User: Which surface of the target does this nanobody cover? The target is an HTH cro/C1-type domain-containing protein from Eubacteriales.

Target: MTINQAFSIRVRAILKEKKMTQYRLEQATGLYHSTMTSILGAKTKASNFKSMALIIRALGYTVTDFFNDPVFDLDNLEIE

Starting nanobody: QVQLQESGGGLVQAGGSLRLSCAASGQTDNLIYMGWFRQAPGKEREFVALILWDSGLTYYADSVQGRFTISRDNAETTVYLQMNSLKPEDTAVYYCAANQLTSSSGYGSTEYWGQGTQVTVSS

In silico complex, binder last:
């Protein structure tokens, strides 16, 4: 899987655990619905780190805690 | 908390097909995905395919796209990998993986691995 897919998987997992909607995440980040839908569908080919940082903060995570998950194990990612 | 049992590996000639199965048992609620990885002798483990448990969305490695199909049975918490048009390069130990939300604390997930099943594709 790609890094963008891993990011989407992690965000979806946190939303599920917190019982938080995509709409609430959009309100908390100020990101447009189209932008959030593209990110959660893993449609972006290049990472926009600013958008990622807004999402991570809105979920109540530090960058360290957000990425401390097996889904980001580089051995399992396609990074070429 | 989750146990994974693979089956369906074996020896097959190039161009042939195999179907792998992986049954999950134990506490199988809150799965994020199940999927398949493989490791050939002397190589690093590589991603093959996964299926997101809630949505049913599937992802494939480029090397298997169009030849392999991942599917699931929610009732039995089982995933399948249909492998068609097999090549000698597909020879590897295939590992089932499951990713599950860690309960209570709200942090992270736990990844579980099966014991692996050998697939050998002869030319």
């Amino acid at each position: 899987m790609t890094i963008n897919q891993a990011f989407s998987i992690r965000v979806r997992a946190i939303l599920k655990e917190k019982k938080m909607t995509q709409y609430r995440l959009e309100q908390a980040t100020g990101l447009y619905h189209s932008t959030m839908t593209s990110i959660l569908g893993a449609k972006t080919k290049a990472s926009n780190f600013k958008s990622m940082a807004l999402i991570i903060r809105a979920l109540g995570y530090t960058v360290t805690d957000f990425f401390n998950d097996p889904v980001f194990d580089l051995d399992n990612l396609e990074i070429e | 908390q989750v146990q994974l049992q693979e089956s369906g590996g074996g020896l097959v000639q190039a161009g042939g097909s195999l179907r792998l199965s992986c049954a999950a048992s134990g506490q199988t609620d809150n799965l994020i995905y199940m999927g398949w990885f493989r490791q050939a002798p002397g190589k690093e483990r590589e991603f093959v395919a996964l299926i997101l448990w809630d949505s049913g969305l599937t992802y494939y490695a480029d090397s298997v796209q169009g030849r392999f199909t991942i599917s699931r049975d929610n009732a039995e918490t089982t995933v399948y990998l249909q492998m068609n048009s097999l090549k000698p390069e597909d020879t590897a130990v295939y590992y089932c993986a499951a990713n599950q939300l860690t309960s209570s604390s709200g942090y992270g997930s736990t990844e579980y691995w099966g014991q692996g099943t050998q697939v050998t594709v002869s030319s």

Expert: It covers a helical face running from Gln5 to Glu17, along with Met1, Tyr61 and a stretch around Asp69 and Asn76. Numbering is sequential along each chain, with no antibody scheme. All structures and outcomes here come from computation, not measurement. The template is the best design so far, beginning with your nanobody.

User: One variant changes three CDR3 residues: serine 103 to lysine, tyrosine 107 to leucine and glycine 108 to arginine. Ser103 has no steady contact, Tyr107 rests against target Tyr61, and Gly108 grazes target Arg10 and Asp69. True or false: predicted binding changes very little.

Expert: False; predicted binding improves, and this becomes the template. Lys103 reaches target Glu17, Leu107 makes a backbone hydrogen bond to Arg10, and Arg108 bonds to the backbone of Asn68, though binder Leu101 loses target Lys16. The long basic side chains may suit this acidic neighborhood, but no single mutation can take the credit.

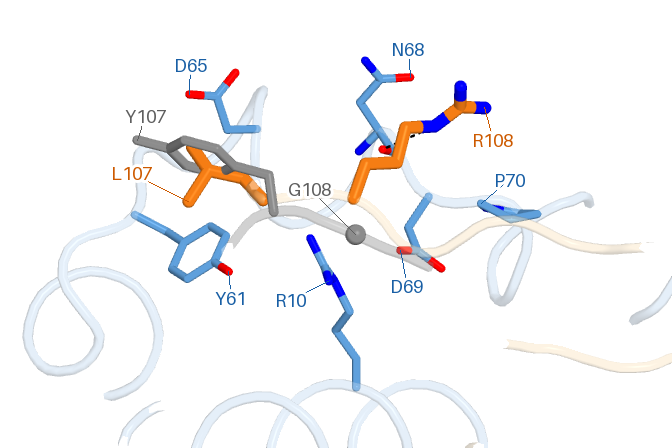
Tyrosine 107 to leucine and glycine 108 to arginine near target Arg10, Tyr61 and Asn68, with old side chains gray, new ones orange and target residues blue. Dashes in these pictures mark polar contacts in a single prediction; some don't hold up in repeat predictions, and the text doesn't count them.

User: Leu101 in CDR3 now touches target Glu17. Should I expect leucine 101 to tryptophan to leave binding intact, or change it?

Expert: Change it, for the better, the prediction says. Trp101 covers target Ala13 and Ile14 as well as Glu17, so its broad ring probably buries more of the helix's nonpolar surface. It joins the template.

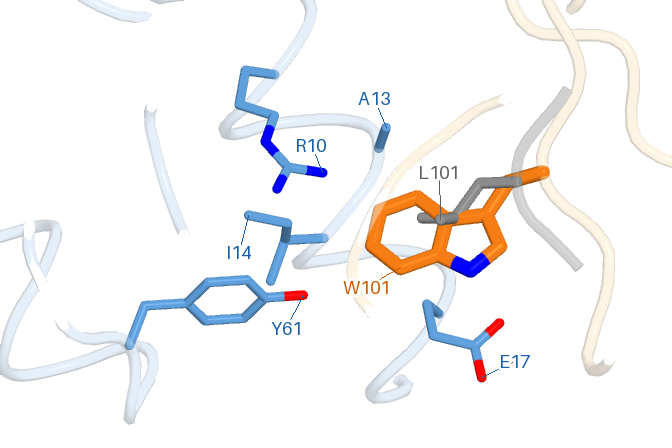
Leucine 101 to tryptophan beside target Ala13, Ile14 and Glu17.

User: Leu52 in CDR2 lies against target Ile9. Does leucine 52 to valine make this a better binder?

Expert: No, it is predicted to be about the same, so the template keeps leucine. Valine still meets Ile9, suggesting that either aliphatic side chain serves. Elsewhere, binder Asp62 gains a backbone hydrogen bond to the similarly charged target Glu78, and binder Trp113 loses target Asn76.

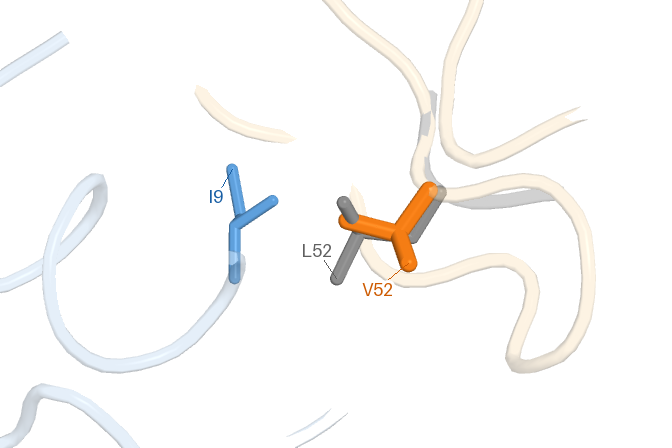
Leucine 52 to valine beside target Ile9.

User: Take serine 55 to arginine and tyrosine 59 to threonine in CDR2, with glutamate 111 to aspartate in CDR3. Ser55 has no stable partner, Tyr59 covers target Gln5 and Ile9, and Glu111 touches Pro70 and hydrogen-bonds to Asn76. Is binding impaired?

Expert: Yes, severely in the prediction, and the template stays. The variant has no reliable docked structure from which to read contacts. Shortening two contacting side chains may matter, but their effects cannot be separated from the new arginine's.

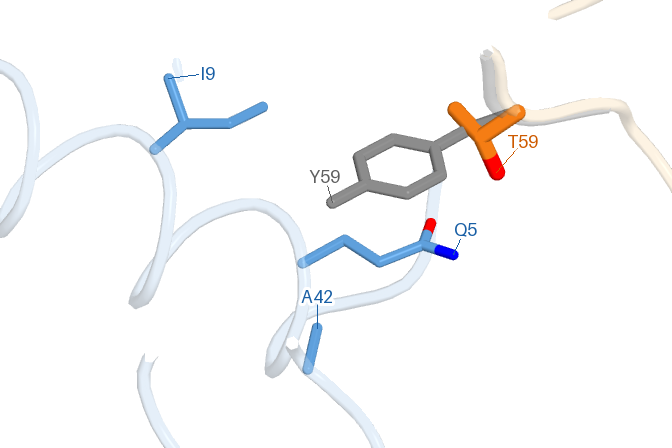
Tyrosine 59 to threonine near target Gln5, Ile9 and Ala42, laid onto the template's pose.

User: Would glutamate 111 to leucine, at that same spot by target Pro70 and Asn76, give a stronger or a weaker candidate?

Expert: Stronger, by the prediction, and it is carried forward. Leu111 keeps Pro70 while giving up the bond to Asn76. Binder Tyr33 also gains target Met1, and binder Asp62 bonds through the backbone to target Glu78. Leucine plausibly suits proline's nonpolar ring, and it removes a negative charge facing an acidic stretch.

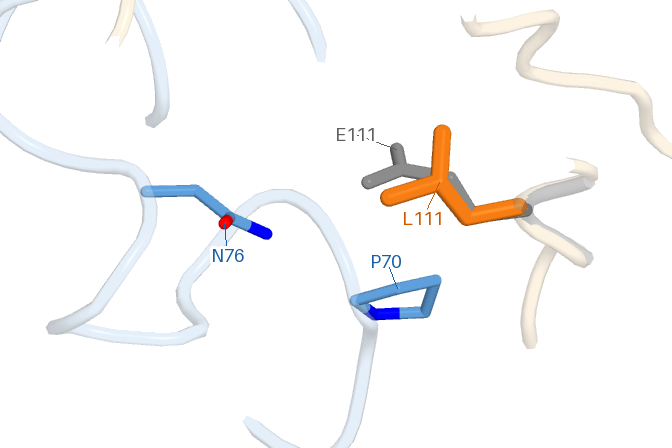
Glutamate 111 to leucine near target Pro70 and Asn76.

User: Good or bad for binding: tyrosine 59 to phenylalanine, leucine 107 to isoleucine and arginine 108 to glutamine? Tyr59 covers target Gln5 and Ile9. Leu107 makes backbone bonds to Arg10 and Tyr61 and touches Tyr61 and Asp65, while Arg108 bonds to Asn68 and touches Asp69.

Expert: Bad, with a large predicted loss, so none is kept. Phe59 retains its partners and adds target Ser8, but Ile107 holds only the Arg10 bond, and Gln108 merely brushes Asn68 and Asp69. Binder Leu52 and Leu57 gain target Arg12, while Tyr33 and Leu50 lose Met1. A looser CDR3 grip is one possible cause.

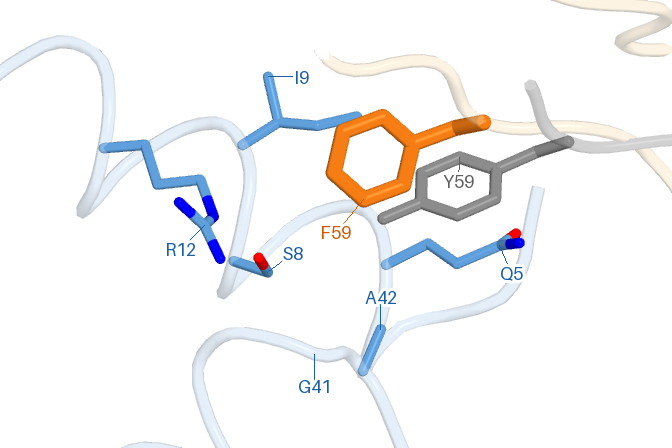
Tyrosine 59 to phenylalanine near target Gln5, Ser8 and Ile9.

User: Consider aspartate 54 to methionine, asparagine 99 to valine and leucine 107 to glycine. Asp54 in CDR2 forms a salt bridge with target Lys16, Asn99 in CDR3 skims Pro70, and Leu107 holds Arg10, Tyr61 and Asp65. True or false: predicted binding changes very little.

Expert: False; predicted binding deteriorates sharply, with no dependable pose, and the template stands. Methionine cannot form the salt bridge and glycine may make CDR3 too flexible, though the cause is unresolved.

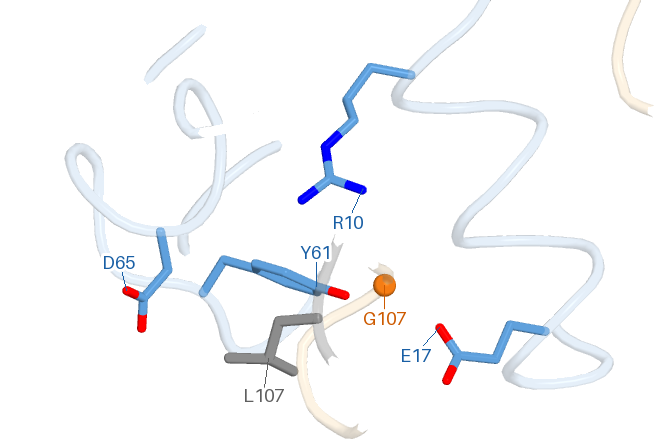
Leucine 107 to glycine near target Arg10, Tyr61 and Asp65.

User: Should I expect aspartate 54 to asparagine, tyrosine 59 to tryptophan and leucine 107 to phenylalanine to leave binding intact? The old residues meet target Lys16, Gln5 and Ile9, and the Tyr61 area, respectively.

Expert: Expect a change, much for the worse. The complex cannot be modelled with confidence, and the variant is dropped. Asparagine lacks the charge that pairs with Lys16, and the larger rings may crowd their sites; any of these could contribute.

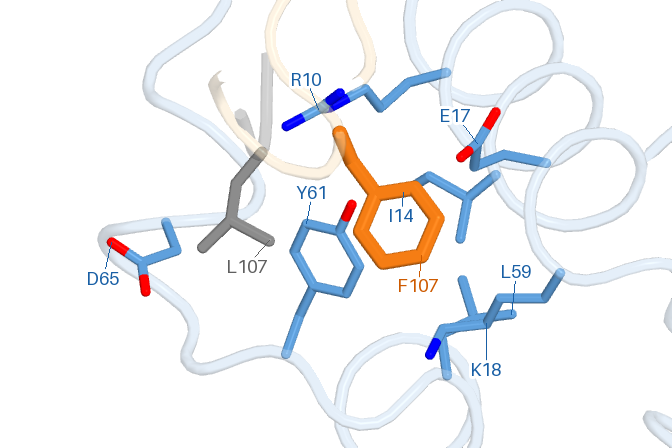
Leucine 107 to phenylalanine near target Arg10, Glu17 and Tyr61, laid onto the template's pose.

User: Ile32 in CDR1 touches target Ala13, Trp101 spans Ala13, Ile14 and Glu17, and Ser109 in CDR3 bonds to Asp69 through both backbone and side chain. Do isoleucine 32 to tryptophan, tryptophan 101 to glutamine and serine 109 to histidine make a better binder?

Expert: No, a far worse one in the prediction, with no trustworthy placement. The template is unchanged. The variant disturbs both the helix contacts and the Asp69 site, so blame cannot be assigned from this result.

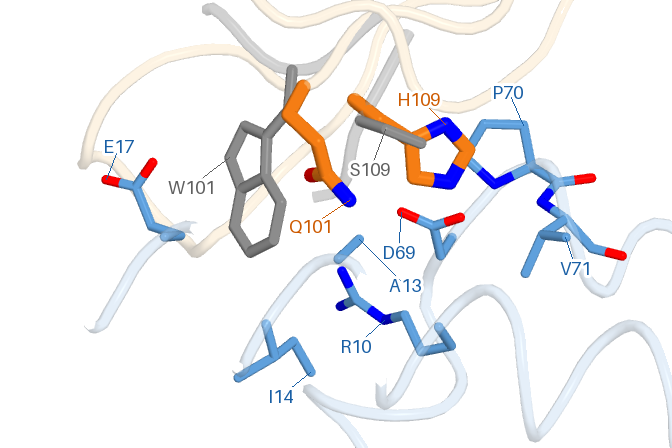
Serine 109 to histidine and tryptophan 101 to glutamine near target Ala13, Glu17 and Asp69, laid onto the template's pose.

User: Is binding impaired by isoleucine 32 to threonine, leucine 107 to tyrosine and serine 109 to leucine? Those positions face target Ala13, Tyr61 and Asp69, respectively.

Expert: Yes, predicted binding is badly impaired, the pose is uncertain, and nothing carries over. The starting nanobody docks with Tyr107, which points suspicion toward the other two: threonine puts a polar group by Ala13, and leucine has no hydroxyl for Asp69.

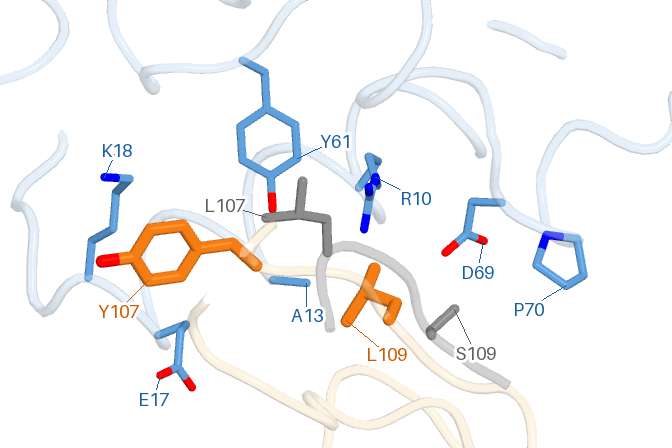
Leucine 107 to tyrosine and serine 109 to leucine near target Arg10, Tyr61 and Asp69.

User: Would serine 109 to histidine alone, replacing the residue bonded to target Asp69, be a stronger or a weaker candidate?

Expert: Much weaker, the model suggests, so serine stays. This mutation is enough by itself to lose a credible pose. Histidine can donate hydrogen bonds, but probably not from the position that serine's short hydroxyl occupies.

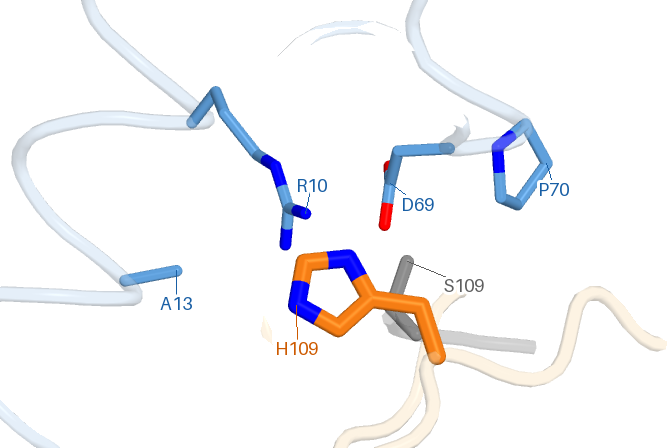
Serine 109 to histidine near target Asp69 and Pro70, laid onto the template's pose.

User: Good or bad for binding: serine 109 to lysine, at the same contact with target Asp69?

Expert: Bad, by a wide predicted margin, and it is not adopted. No convincing complex emerges. Lysine could pair with aspartate in principle, but opposite charge apparently cannot replace serine's close hydrogen-bond geometry.

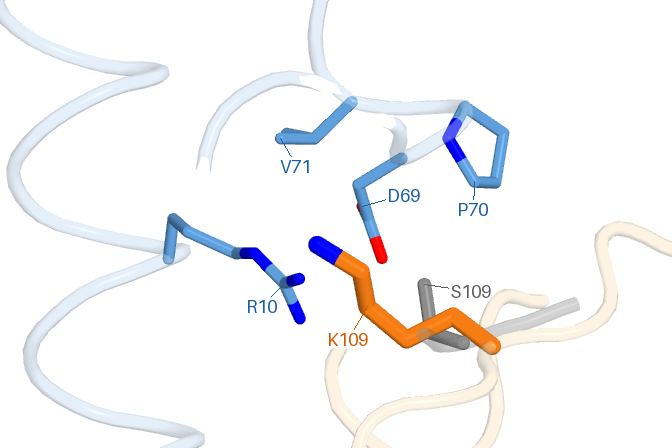
Serine 109 to lysine near target Arg10, Asp69 and Pro70, laid onto the template's pose.

User: Asn99 in CDR3 makes only glancing contact with target Pro70. True or false: asparagine 99 to leucine changes predicted binding very little.

Expert: False; predicted binding improves greatly, making this the template. Leu99 settles against target Val71. Binder Trp101 gains a hydrogen bond and Lys103 a salt bridge to target Glu17, and Arg108 shifts its bond to the Asn68 backbone, while contacts with target Asp65 and the Asp62 bond to Glu78 disappear. A hydrophobic partner for Val71 may seat the whole loop better. The earlier valine at 99 came with other mutations, so its own effect is unknown.

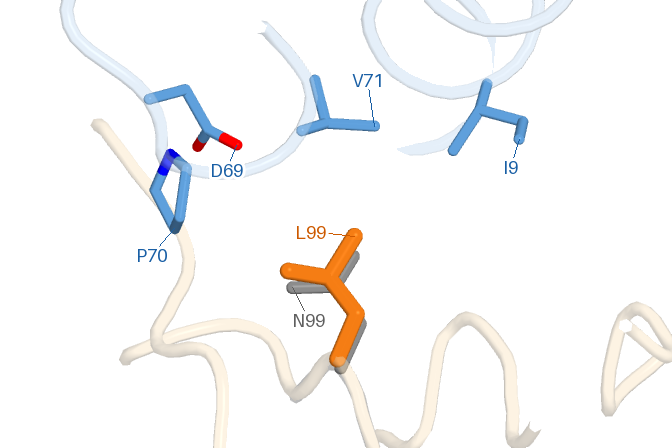
Asparagine 99 to leucine near target Pro70 and Val71.

User: Binder Tyr59 still lies across target Gln5 and Ile9. Should I expect tyrosine 59 to asparagine to leave binding intact, or change it?

Expert: Change it, for the worse, and the predicted drop is large. No reliable pose remains, so tyrosine is retained. A short polar amide probably cannot cover that part of the helix as the ring does.

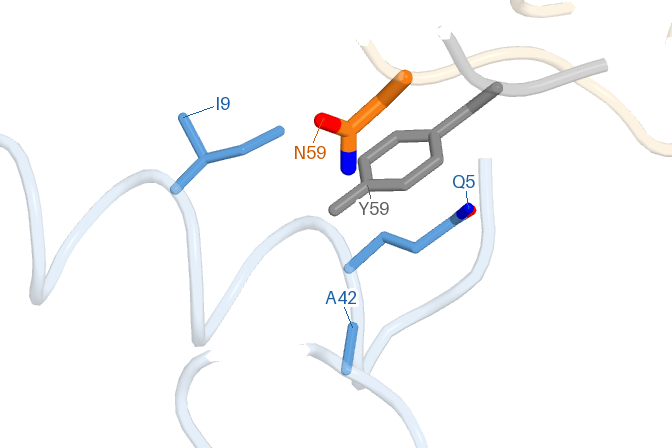
Tyrosine 59 to asparagine near target Gln5, Ile9 and Ala42.

User: Does serine 109 to alanine, again at the bonds to target Asp69, make this a better binder?

Expert: No, it is computed to be far worse, without a dependable pose, and serine remains. Alanine removes only the hydroxyl, so bulk cannot explain this loss. Together with histidine and lysine, it suggests that the side-chain bond to Asp69 is what matters.

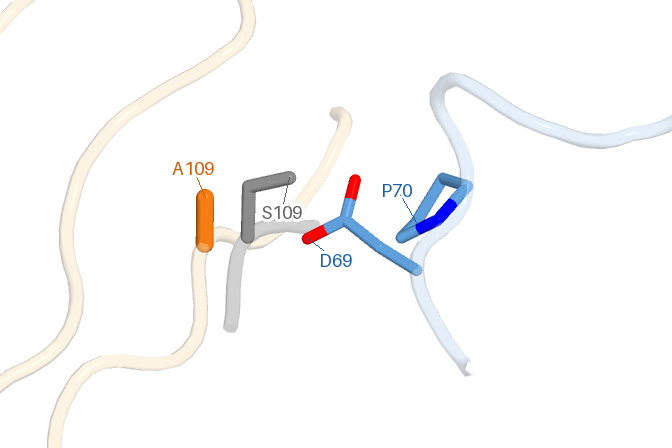
Serine 109 to alanine beside target Asp69 and Pro70.

User: Leu107 holds target Arg10 and Tyr61, Arg108 bonds to the Asn68 backbone, and Leu111 touches Pro70. Is binding impaired by leucine 107 to phenylalanine, arginine 108 to serine and leucine 111 to arginine?

Expert: Yes, heavily in the prediction, so the template holds. Phe107 touches target Glu17 and Tyr61 but loses the backbone bond to Tyr61, and Ser108 no longer reaches Asn68. Arg111 trades Pro70 for salt bridges with Asp73 and Asp75 and a bond to Asn76, which binder Arg45 loses. The new charge pairs apparently do not make up for the contacts given up.

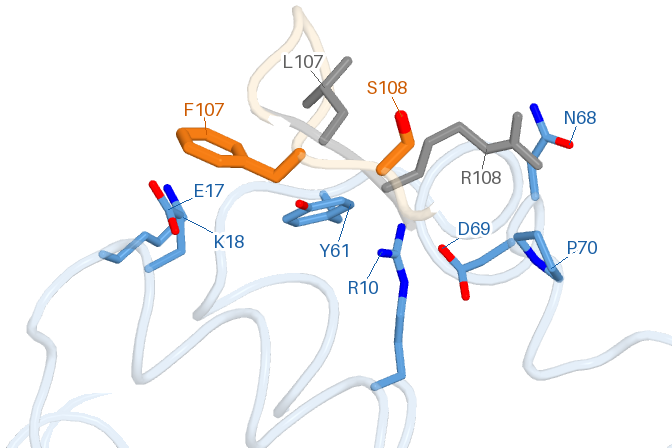
Leucine 107 to phenylalanine and arginine 108 to serine near target Arg10, Tyr61 and Asn68.

User: Tyr33 in CDR1 touches target Met1, Asp54 pairs with Lys16, and Ser109 bonds to Asp69. Would tyrosine 33 to glycine, aspartate 54 to phenylalanine and serine 109 to proline give a stronger or a weaker candidate?

Expert: A far weaker one, as modelled, with no settled pose, and it is set aside. Proline has neither a hydroxyl nor a backbone NH to offer Asp69. That might suffice, though the Met1 contact and the salt bridge are removed too.

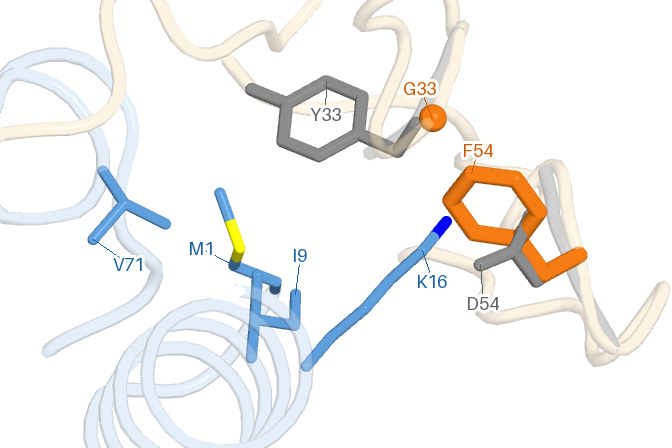
Aspartate 54 to phenylalanine and tyrosine 33 to glycine near target Met1, Ile9 and Lys16, laid onto the template's pose.

User: Good or bad for binding: tyrosine 59 to valine, where the ring covers target Gln5 and Ile9?

Expert: Bad, with a steep predicted decline, so tyrosine stays. Val59 only grazes Gln5 and misses Ile9, while binder Trp101 and Arg108 lose their hydrogen bonds to target Glu17 and Asn68. Hydrophobicity alone seems insufficient without tyrosine's reach.

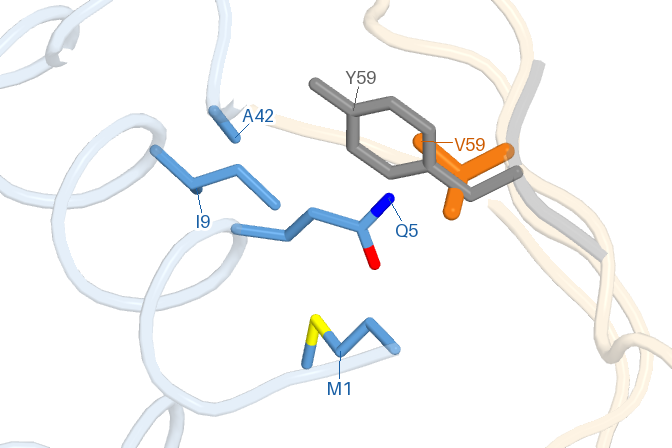
Tyrosine 59 to valine near target Gln5, Ile9 and Ala42.

User: Which design comes out best overall?

Expert: The template carrying Leu99, Trp101, Lys103, Leu107, Arg108 and Leu111, all in CDR3. It is predicted to bind far better than the starting nanobody, with a confidently modelled interface.

Final nanobody: QVQLQESGGGLVQAGGSLRLSCAASGQTDNLIYMGWFRQAPGKEREFVALILWDSGLTYYADSVQGRFTISRDNAETTVYLQMNSLKPEDTAVYYCAALQWTKSSGLRSTLYWGQGTQVTVSS

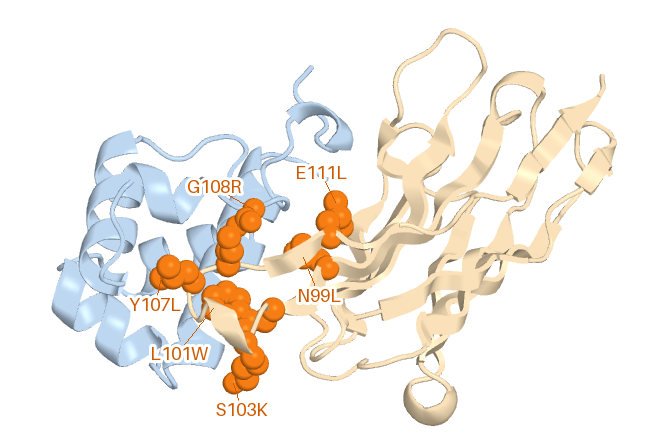
The whole final complex, with the target pale blue, the binder pale orange and side chains that differ from the start as orange spheres.

User: What does this target want from a binder?

Expert: The predictions favor leucines at binder positions 99 and 111 against target Val71 and Pro70, and tryptophan at 101 across Ala13, Ile14 and Glu17. They also favor keeping serine at 109 for target Asp69 and tyrosine at 59 over Gln5 and Ile9. Position 52 accepts leucine or valine.

The evidence is less direct for binder Lys103 by target Glu17, Leu107 by Tyr61, Arg108 by Asn68 and Asp54 by Lys16, since these positions change only in combinations. The predictions argue most clearly against replacing Ser109, even with alanine, or shrinking Tyr59, and they give no support for trading established contacts for extra salt bridges.